Interviewer: The target is a winged helix-turn-helix transcriptional regulator from Enterobacteriaceae: MKKEDLTQSEMNAWRGFRRMGEVIASRIGREITQKTGLSSADFTILMQLSMDGGNHQRQCDIQTFLEWDKTRLSHQLSRMETRGLIEKKSEGGNSSFISMTDKGRLLLSVAQPVHQNGVYEHFAKWLSEEDLEAMIRITDILRNSSK

The starting design is a 66-residue minibinder: SEVIELLRKDFGDDAKEAIEAFEKWLKSGKKYEDLIEFVQILVKLIDKNKDKEKSRKIIKAVPKVI

Here is the predicted structure of the unmutated complex.
Amino acid sequence: MKKEDLTQSEMNAWRGFRRMGEVIASRIGREITQKTGLSSADFTILMQLSMDGGNHQRQCDIQTFLEWDKTRLSHQLSRMETRGLIEKKSEGGNSSFISMTDKGRLLLSVAQPVHQNGVYEHFAKWLSEEDLEAMIRITDILRNSSK
Amino acid sequence: SEVIELLRKDFGDDAKEAIEAFEKWLKSGKKYEDLIEFVQILVKLIDKNKDKEKSRKIIKAVPKVI
Repeated sequence: MKKEDLTQSEMNAWRGFRRMGEVIASRIGREITQKTGLSSADFTILMQLSMDGGNHQRQCDIQTFLEWDKTRLSHQLSRMETRGLIEKKSEGGNSSFISMTDKGRLLLSVAQPVHQNGVYEHFAKWLSEEDLEAMIRITDILRNSSK
Repeated sequence: SEVIELLRKDFGDDAKEAIEAFEKWLKSGKKYEDLIEFVQILVKLIDKNKDKEKSRKIIKAVPKVI
């Protein structure tokens, strides 16, 4: 046993981080859904697909990058396919390529500016450049500590 | 415009609201908020229509004018 209790500073930082992350993400997600009908999960997957320029990725690569449970991702992709946002193409075995449809691309093109405005309005405009740099440093520390 | 022609041809009277929103977007000088409104209406129209080929044509035409 190395530490009995969190300090006040440690607890306050954790509560602030968790609460504000949840609140800000919820606000942005609601704005996206109101304007496009996309859920946050829809948007996340469409954004992931857009990152390599080909608008398609293997399902296992999407799972790895997002760090989602396999069953959660599979169900989400099936719902998105039913709605015409993505297509699945079998690669053989239990592997699939996931492609963004033209409908998915159209909705993403509208959703990205909404997301960008939301990030600015609810997060970035309230922070100094020093604050933003500190956030980047902190998140890198925490990401690397879990590897 | 190809978008208006496709909407009238393939969706008829059901496309009235979508055509009005598209024309509003053009008249506004292509303001982004009017584009969002048009896309919302277009997606609702497409989701109600079960003819995938009609939906594919209009979905491919819209990005060309954005």

Where do they meet?

Designer: Mainly along the target's helical stretch from D102 to V114, and at its nearby K35. On binder helix 3, Y32, I36, V39 and V43 cover a hydrophobic patch of target L106, L107, V110 and P113. Binder Q40 hydrogen bonds to the backbone of target K35, and binder D47 forms a salt bridge with target K103. From helix 4, I59 rests against target D102 and K103. All structures and outcomes here are computed, not measured.

Interviewer: Can the binder mutation Q40W be regarded as beneficial?

Designer: No, it is predicted to be inconsequential. Tryptophan gives up the hydrogen bond to target K35 and lies against target T36 and G37, perhaps an even trade. Q40 stays.

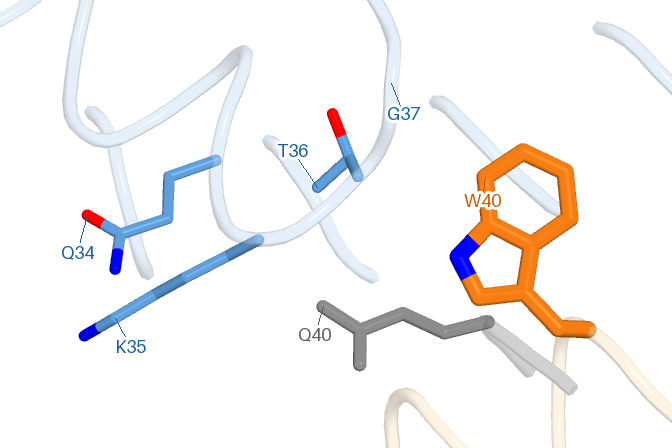
Q40W, with the old side chain gray, the new one orange, and target Q34, K35, T36 and G37 blue. Only one of the repeated predictions is pictured each time, with dashes for its possible hydrogen bonds; the text follows the consensus of the predictions, so the two can differ.

Interviewer: Would the design bind better or worse after E33I?

Designer: Neither, predicted binding is similar. This helix 3 glutamate has no lasting target contact, and the variant's placement is too uncertain to interpret.

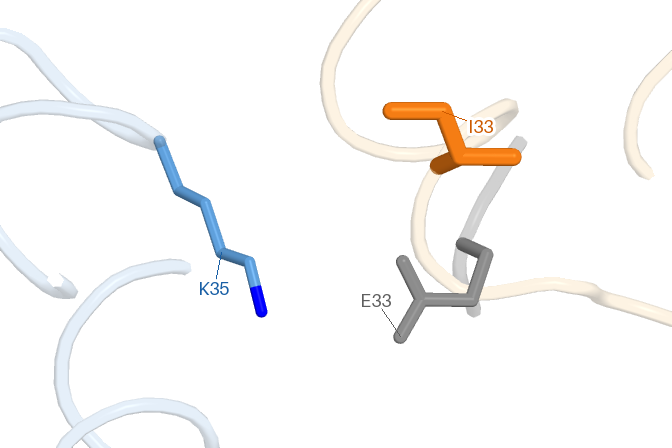
E33I, shown with target K35.

Interviewer: If we make Y32S and I59V, do we lose affinity?

Designer: No, modelled affinity is kept. Serine loses tyrosine's hydrogen bonds to the target backbone and its contact with target P113, while valine touches only target D102. The contacts don't explain why this costs so little.

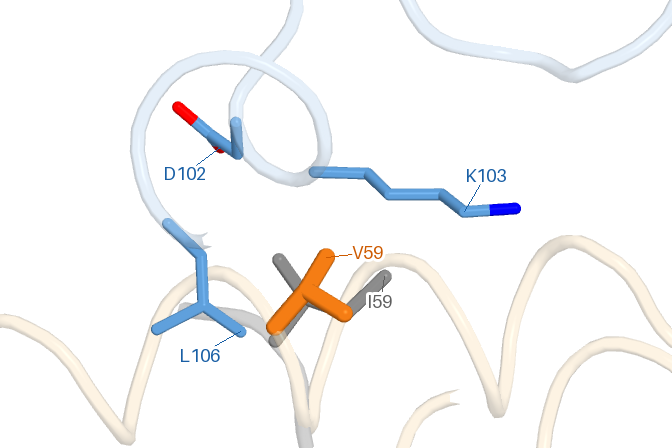
I59V beside target D102, K103 and L106.

Interviewer: Does the K50G variant hold on more tightly?

Designer: Seemingly not; its predicted grip stays similar. Neither residue at this loop position steadily touches the target. The starting sequence remains the best design so far.

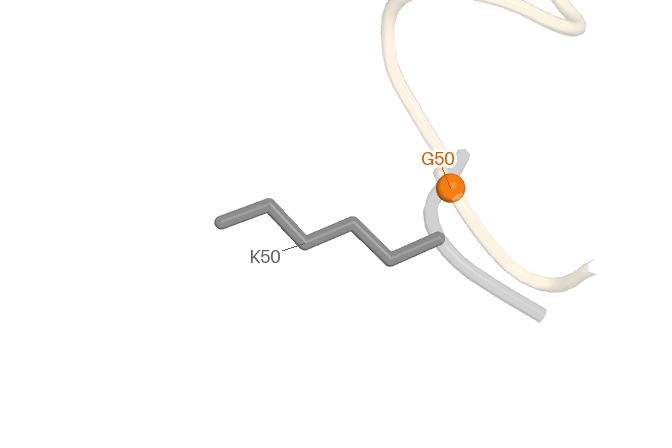
K50G, with the old binder laid onto the new pose and no target residue near enough to draw.

Interviewer: Does I59Y help engage the target?

Designer: Yes, the predicted benefit is large, and we carry it forward. Tyrosine keeps the contacts with target D102 and K103 and adds L106. Its broad ring plausibly covers this surface better, even though binder I36 and V43 lose some packing.

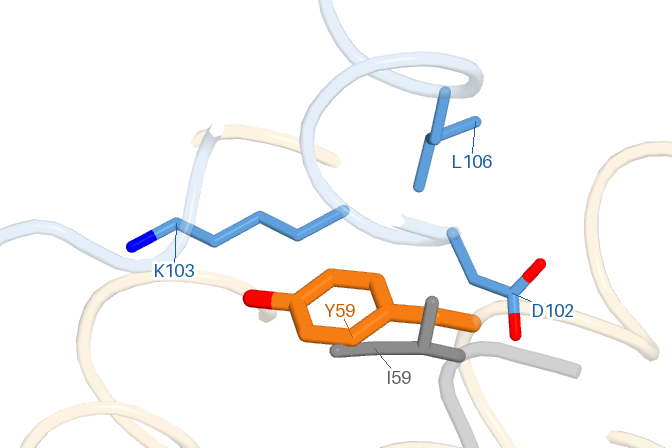
I59Y beside target D102, K103 and L106.

Interviewer: Is binding better or worse once we add P63L?

Designer: Far better, by prediction, so it joins the best design so far. Proline touches only target L106, whereas leucine also reaches D102 and R105, and binder L35 now meets target V110. Wider packing may explain this, as may removing a proline from helix 4.

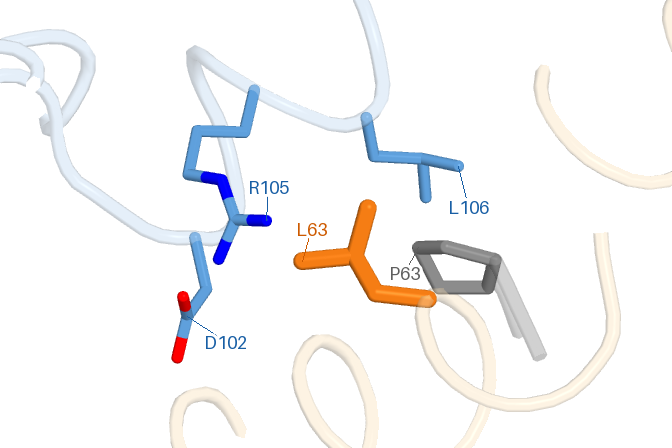
P63L beside target D102, R105 and L106.

Interviewer: Do we lose affinity with L35V?

Designer: Yes, computed affinity falls. Both residues touch target V110 from helix 3, so the contacts alone don't say why. Valine is shorter and less suited to helices, and either could matter.

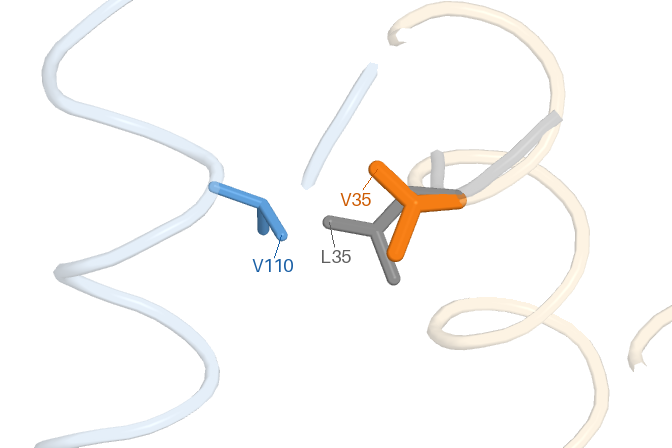
L35V beside target V110.

Interviewer: Does Y59H give a tighter hold?

Designer: Seemingly not; the modelled grip loosens greatly. Histidine still meets target D102 and K103 but misses L106, suggesting that its smaller, more polar ring cannot stand in for tyrosine.

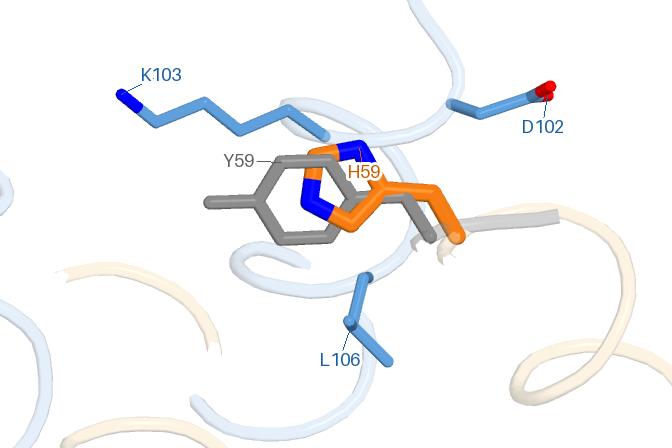
Y59H beside target D102, K103 and L106.

Interviewer: Are Y32F and L63N beneficial together?

Designer: Yes, they are predicted to help, and both enter the best design so far. Phenylalanine drops a backbone hydrogen bond but stays against target V110, P113 and V114. Asparagine keeps touching target L106 and hydrogen bonds to the side chain and backbone of target D102. Binder K60 and I66 also gain contacts. This round cannot divide the credit.

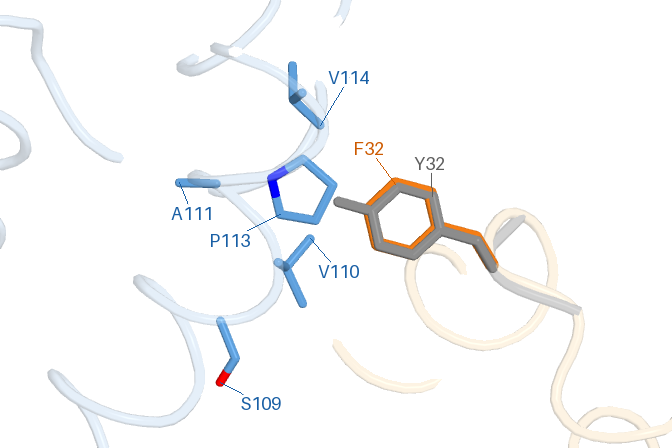
Y32F beside target V110, P113 and V114.

Interviewer: Would it bind better or worse after D47E and Y59V?

Designer: Far worse, the prediction says. Glutamate preserves the salt bridge to target K103, but valine loses touch with that lysine, and contacts shift elsewhere. Losing the ring is a plausible cause, though it isn't isolated here.

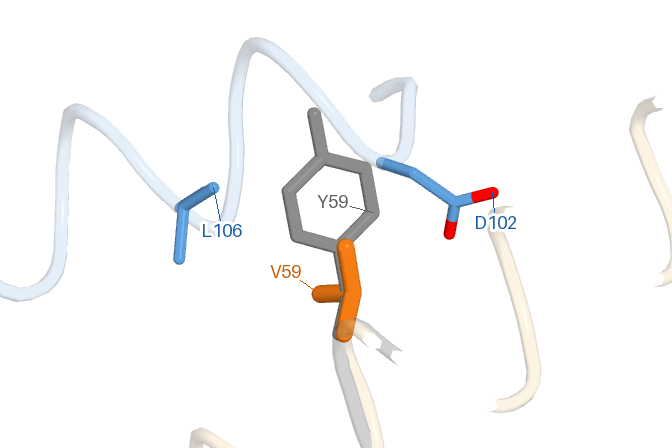
Y59V beside target D102 and L106, with the old binder laid onto the new pose.

Interviewer: If we make Q40W and N63L, does affinity drop?

Designer: Yes, it is expected to fall. Packing replaces the hydrogen bonds to target Q34, K35 and D102. Q40W alone changes little in the starting design, which hints that N63 matters, but the background differs.

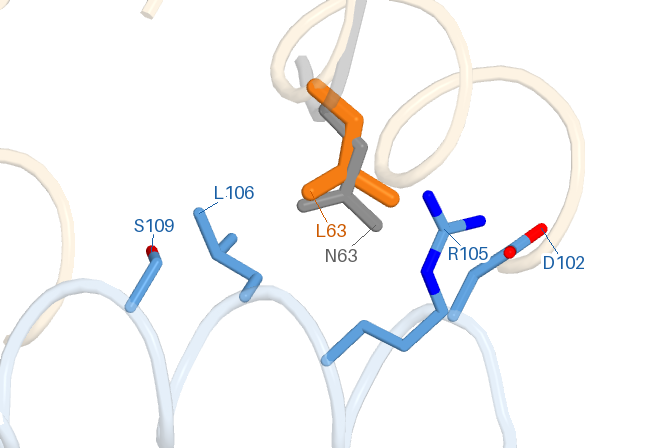
N63L beside target D102, R105, L106 and S109.

Interviewer: Does the variant with F32Q and K60R hold on more tightly?

Designer: Seemingly not; its computed grip is similar, so neither is kept. Glutamine bonds to the backbone of target V110 but gives up hydrophobic packing. Arginine forms a salt bridge with target D102, while binder N63 loses its bond to that side chain. Gains and losses may cancel.

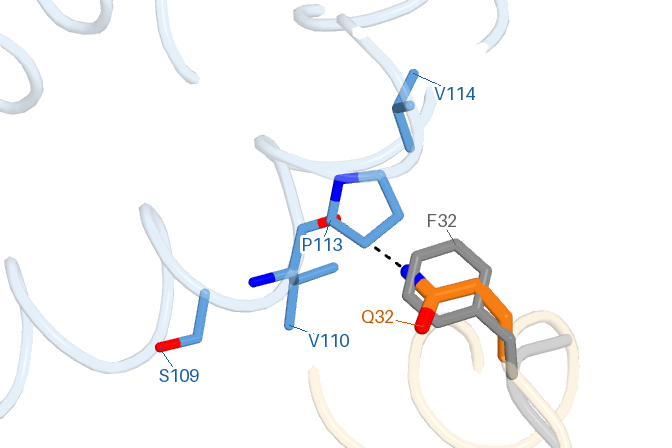
F32Q beside target S109, V110, P113 and V114.

Interviewer: Can Y59Q be regarded as beneficial?

Designer: No, it is predicted to be highly detrimental. Like histidine, glutamine reaches target D102 and K103 but not L106. Binder L35, Q40 and K60 lose contacts too, so the tyrosine may help seat the whole interface.

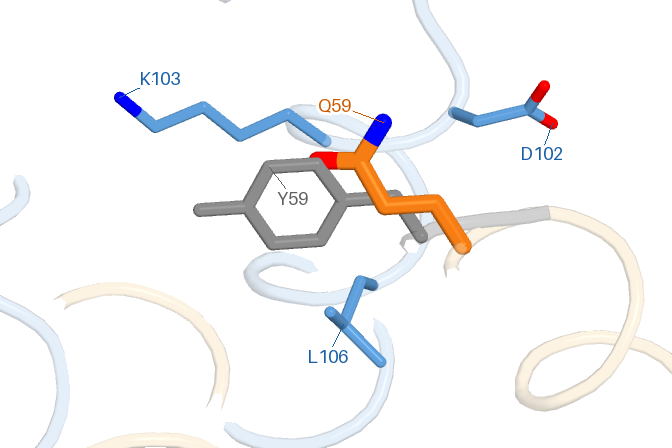
Y59Q beside target D102, K103 and L106.

Interviewer: Would the binder bind better or worse after I36W?

Designer: Far worse in the model. Isoleucine lies against target K35; tryptophan adds a backbone hydrogen bond there and touches target V110, while binder N63 loses a bond to target D102. The contacts don't readily explain so large a drop, though the bulk may disturb the fit.

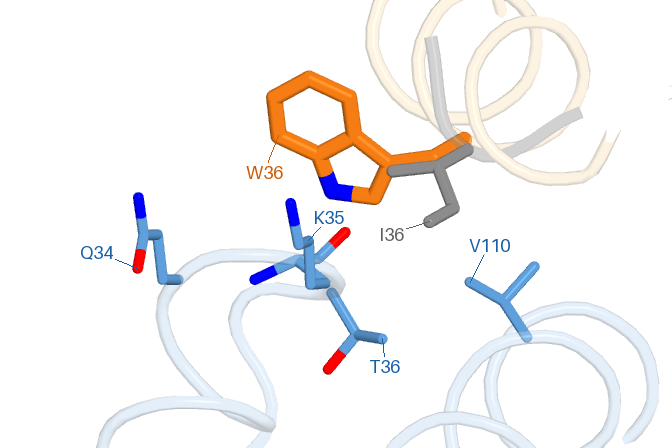
I36W beside target Q34, K35, T36 and V110.

Interviewer: Does Y59E cost affinity?

Designer: Yes, predicted affinity falls. Glutamate keeps target D102 and K103 but misses L106, as binder I66 now does too. The drop is milder than with glutamine, possibly because a negative charge suits target K103, although no salt bridge appears.

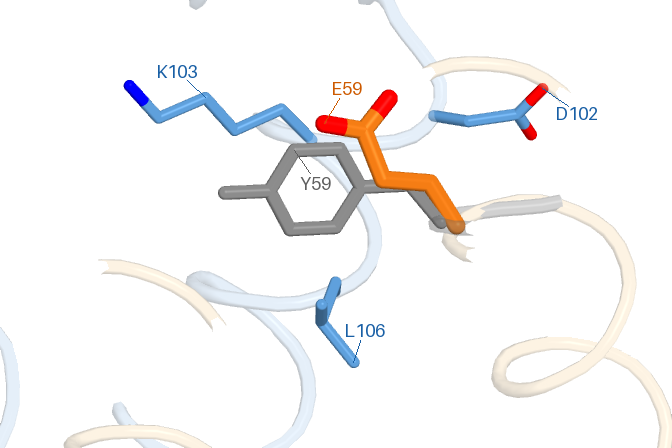
Y59E beside target D102, K103 and L106.

Interviewer: Do F32Y and Y59I tighten the hold?

Designer: Seemingly not; the predicted grip is far looser. Both starting residues return and preserve the local packing partners, and Y32 regains a backbone hydrogen bond, yet binder Q40, V62 and N63 lose contacts. Neither mutation is isolated, but merely touching target L106 from position 59 appears insufficient.

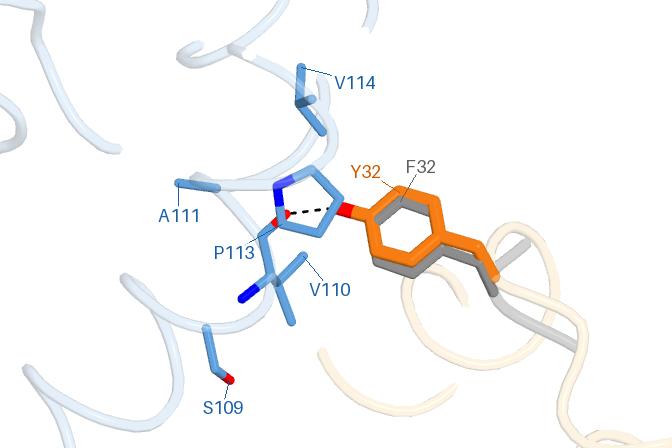
F32Y beside target V110, P113 and V114.

Interviewer: Is L35Y good for engaging the target?

Designer: It is modelled as inconsequential, so leucine stays. Tyrosine extends beyond target V110 to L106 and hydrogen bonds to target S109. Binder N63 and I66 meanwhile leave L106, which may offset the gain.

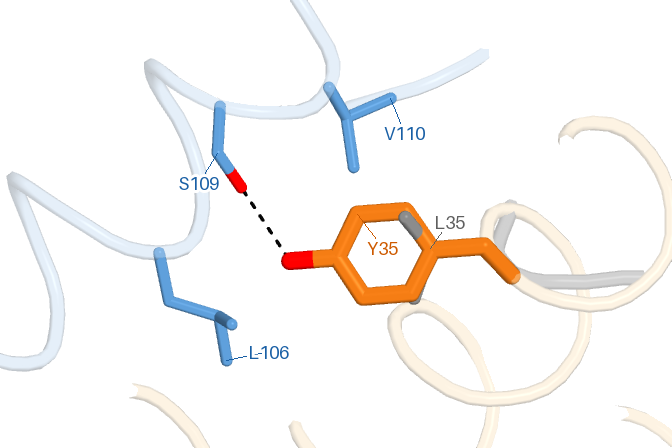
L35Y beside target L106, S109 and V110.

Interviewer: Is binding better or worse with L35I and D47G?

Designer: Worse, as computed. Isoleucine loses steady contact with target V110, and glycine removes the salt bridge to target K103 and may weaken helix 3. Either mutation could be responsible.

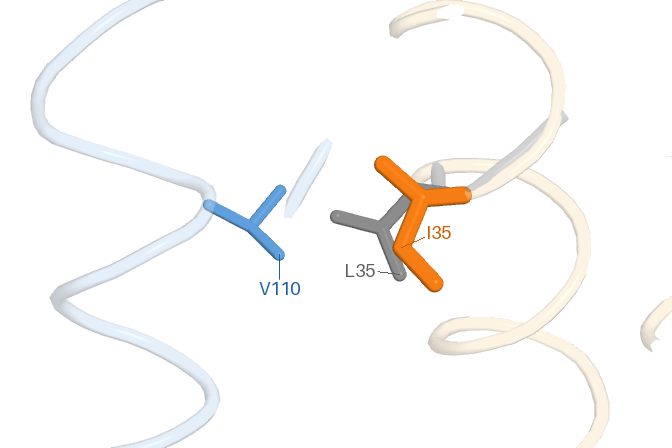
L35I, shown with target V110.

Interviewer: If we make F32W and N63Q, do we lose affinity?

Designer: Yes, predicted affinity falls sharply. Tryptophan keeps target P113 and V114 but loses V110. Glutamine, longer than asparagine, leaves target D102 and L106 for R105 and S109. Either larger side chain may be a poor fit.

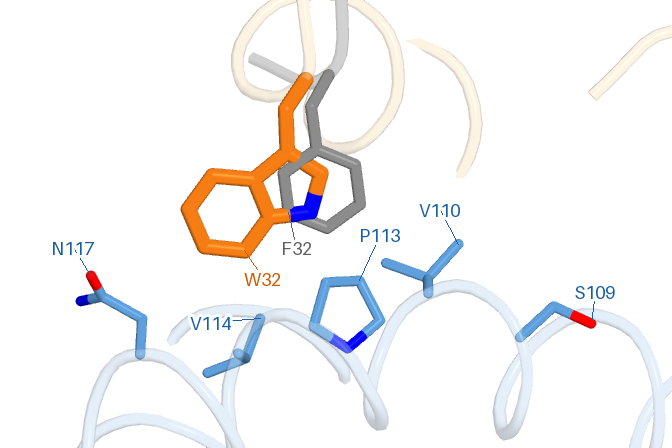
F32W beside target V110, P113, V114 and N117.

Interviewer: Which design comes out best overall?

Designer: The one carrying Y32F, I59Y and P63N, which has a confidently modelled interface and is predicted to bind far better than the start: SEVIELLRKDFGDDAKEAIEAFEKWLKSGKKFEDLIEFVQILVKLIDKNKDKEKSRKIYKAVNKVI

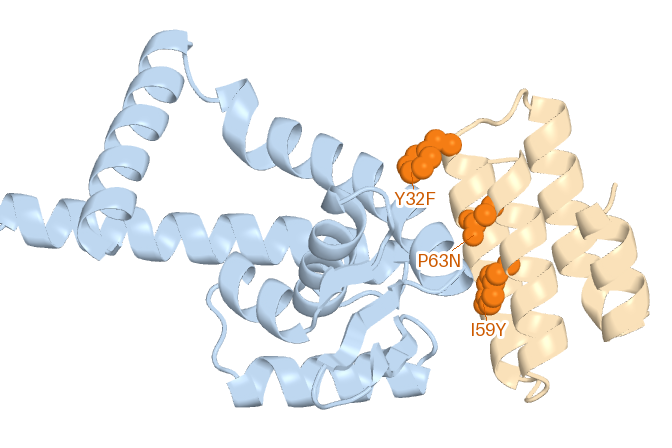
The final complex, with the target pale blue, the binder pale orange and side chains that differ from the start as orange spheres.

Interviewer: What does this target want from a binder?

Designer: The predictions favor hydrophobic cover over target L106 and V110, with polar partners around it. The clearest preference is tyrosine at binder position 59, spanning target D102, K103 and L106; every variant replacing it fares worse. At position 63, leucine is far better than proline, and asparagine bonding to target D102 does better still when paired with binder F32, although position 32 tolerates smaller polar residues in some combinations.

On helix 3, the favored design keeps L35 and V39 against target V110, I36 and Q40 at target K35, and an acidic residue at 47 facing target K103. The predictions argue against valine at 35, tryptophan at 36, and enlarging 32 and 63 together. They also caution against chasing extra contacts, which here often come with losses elsewhere in the interface.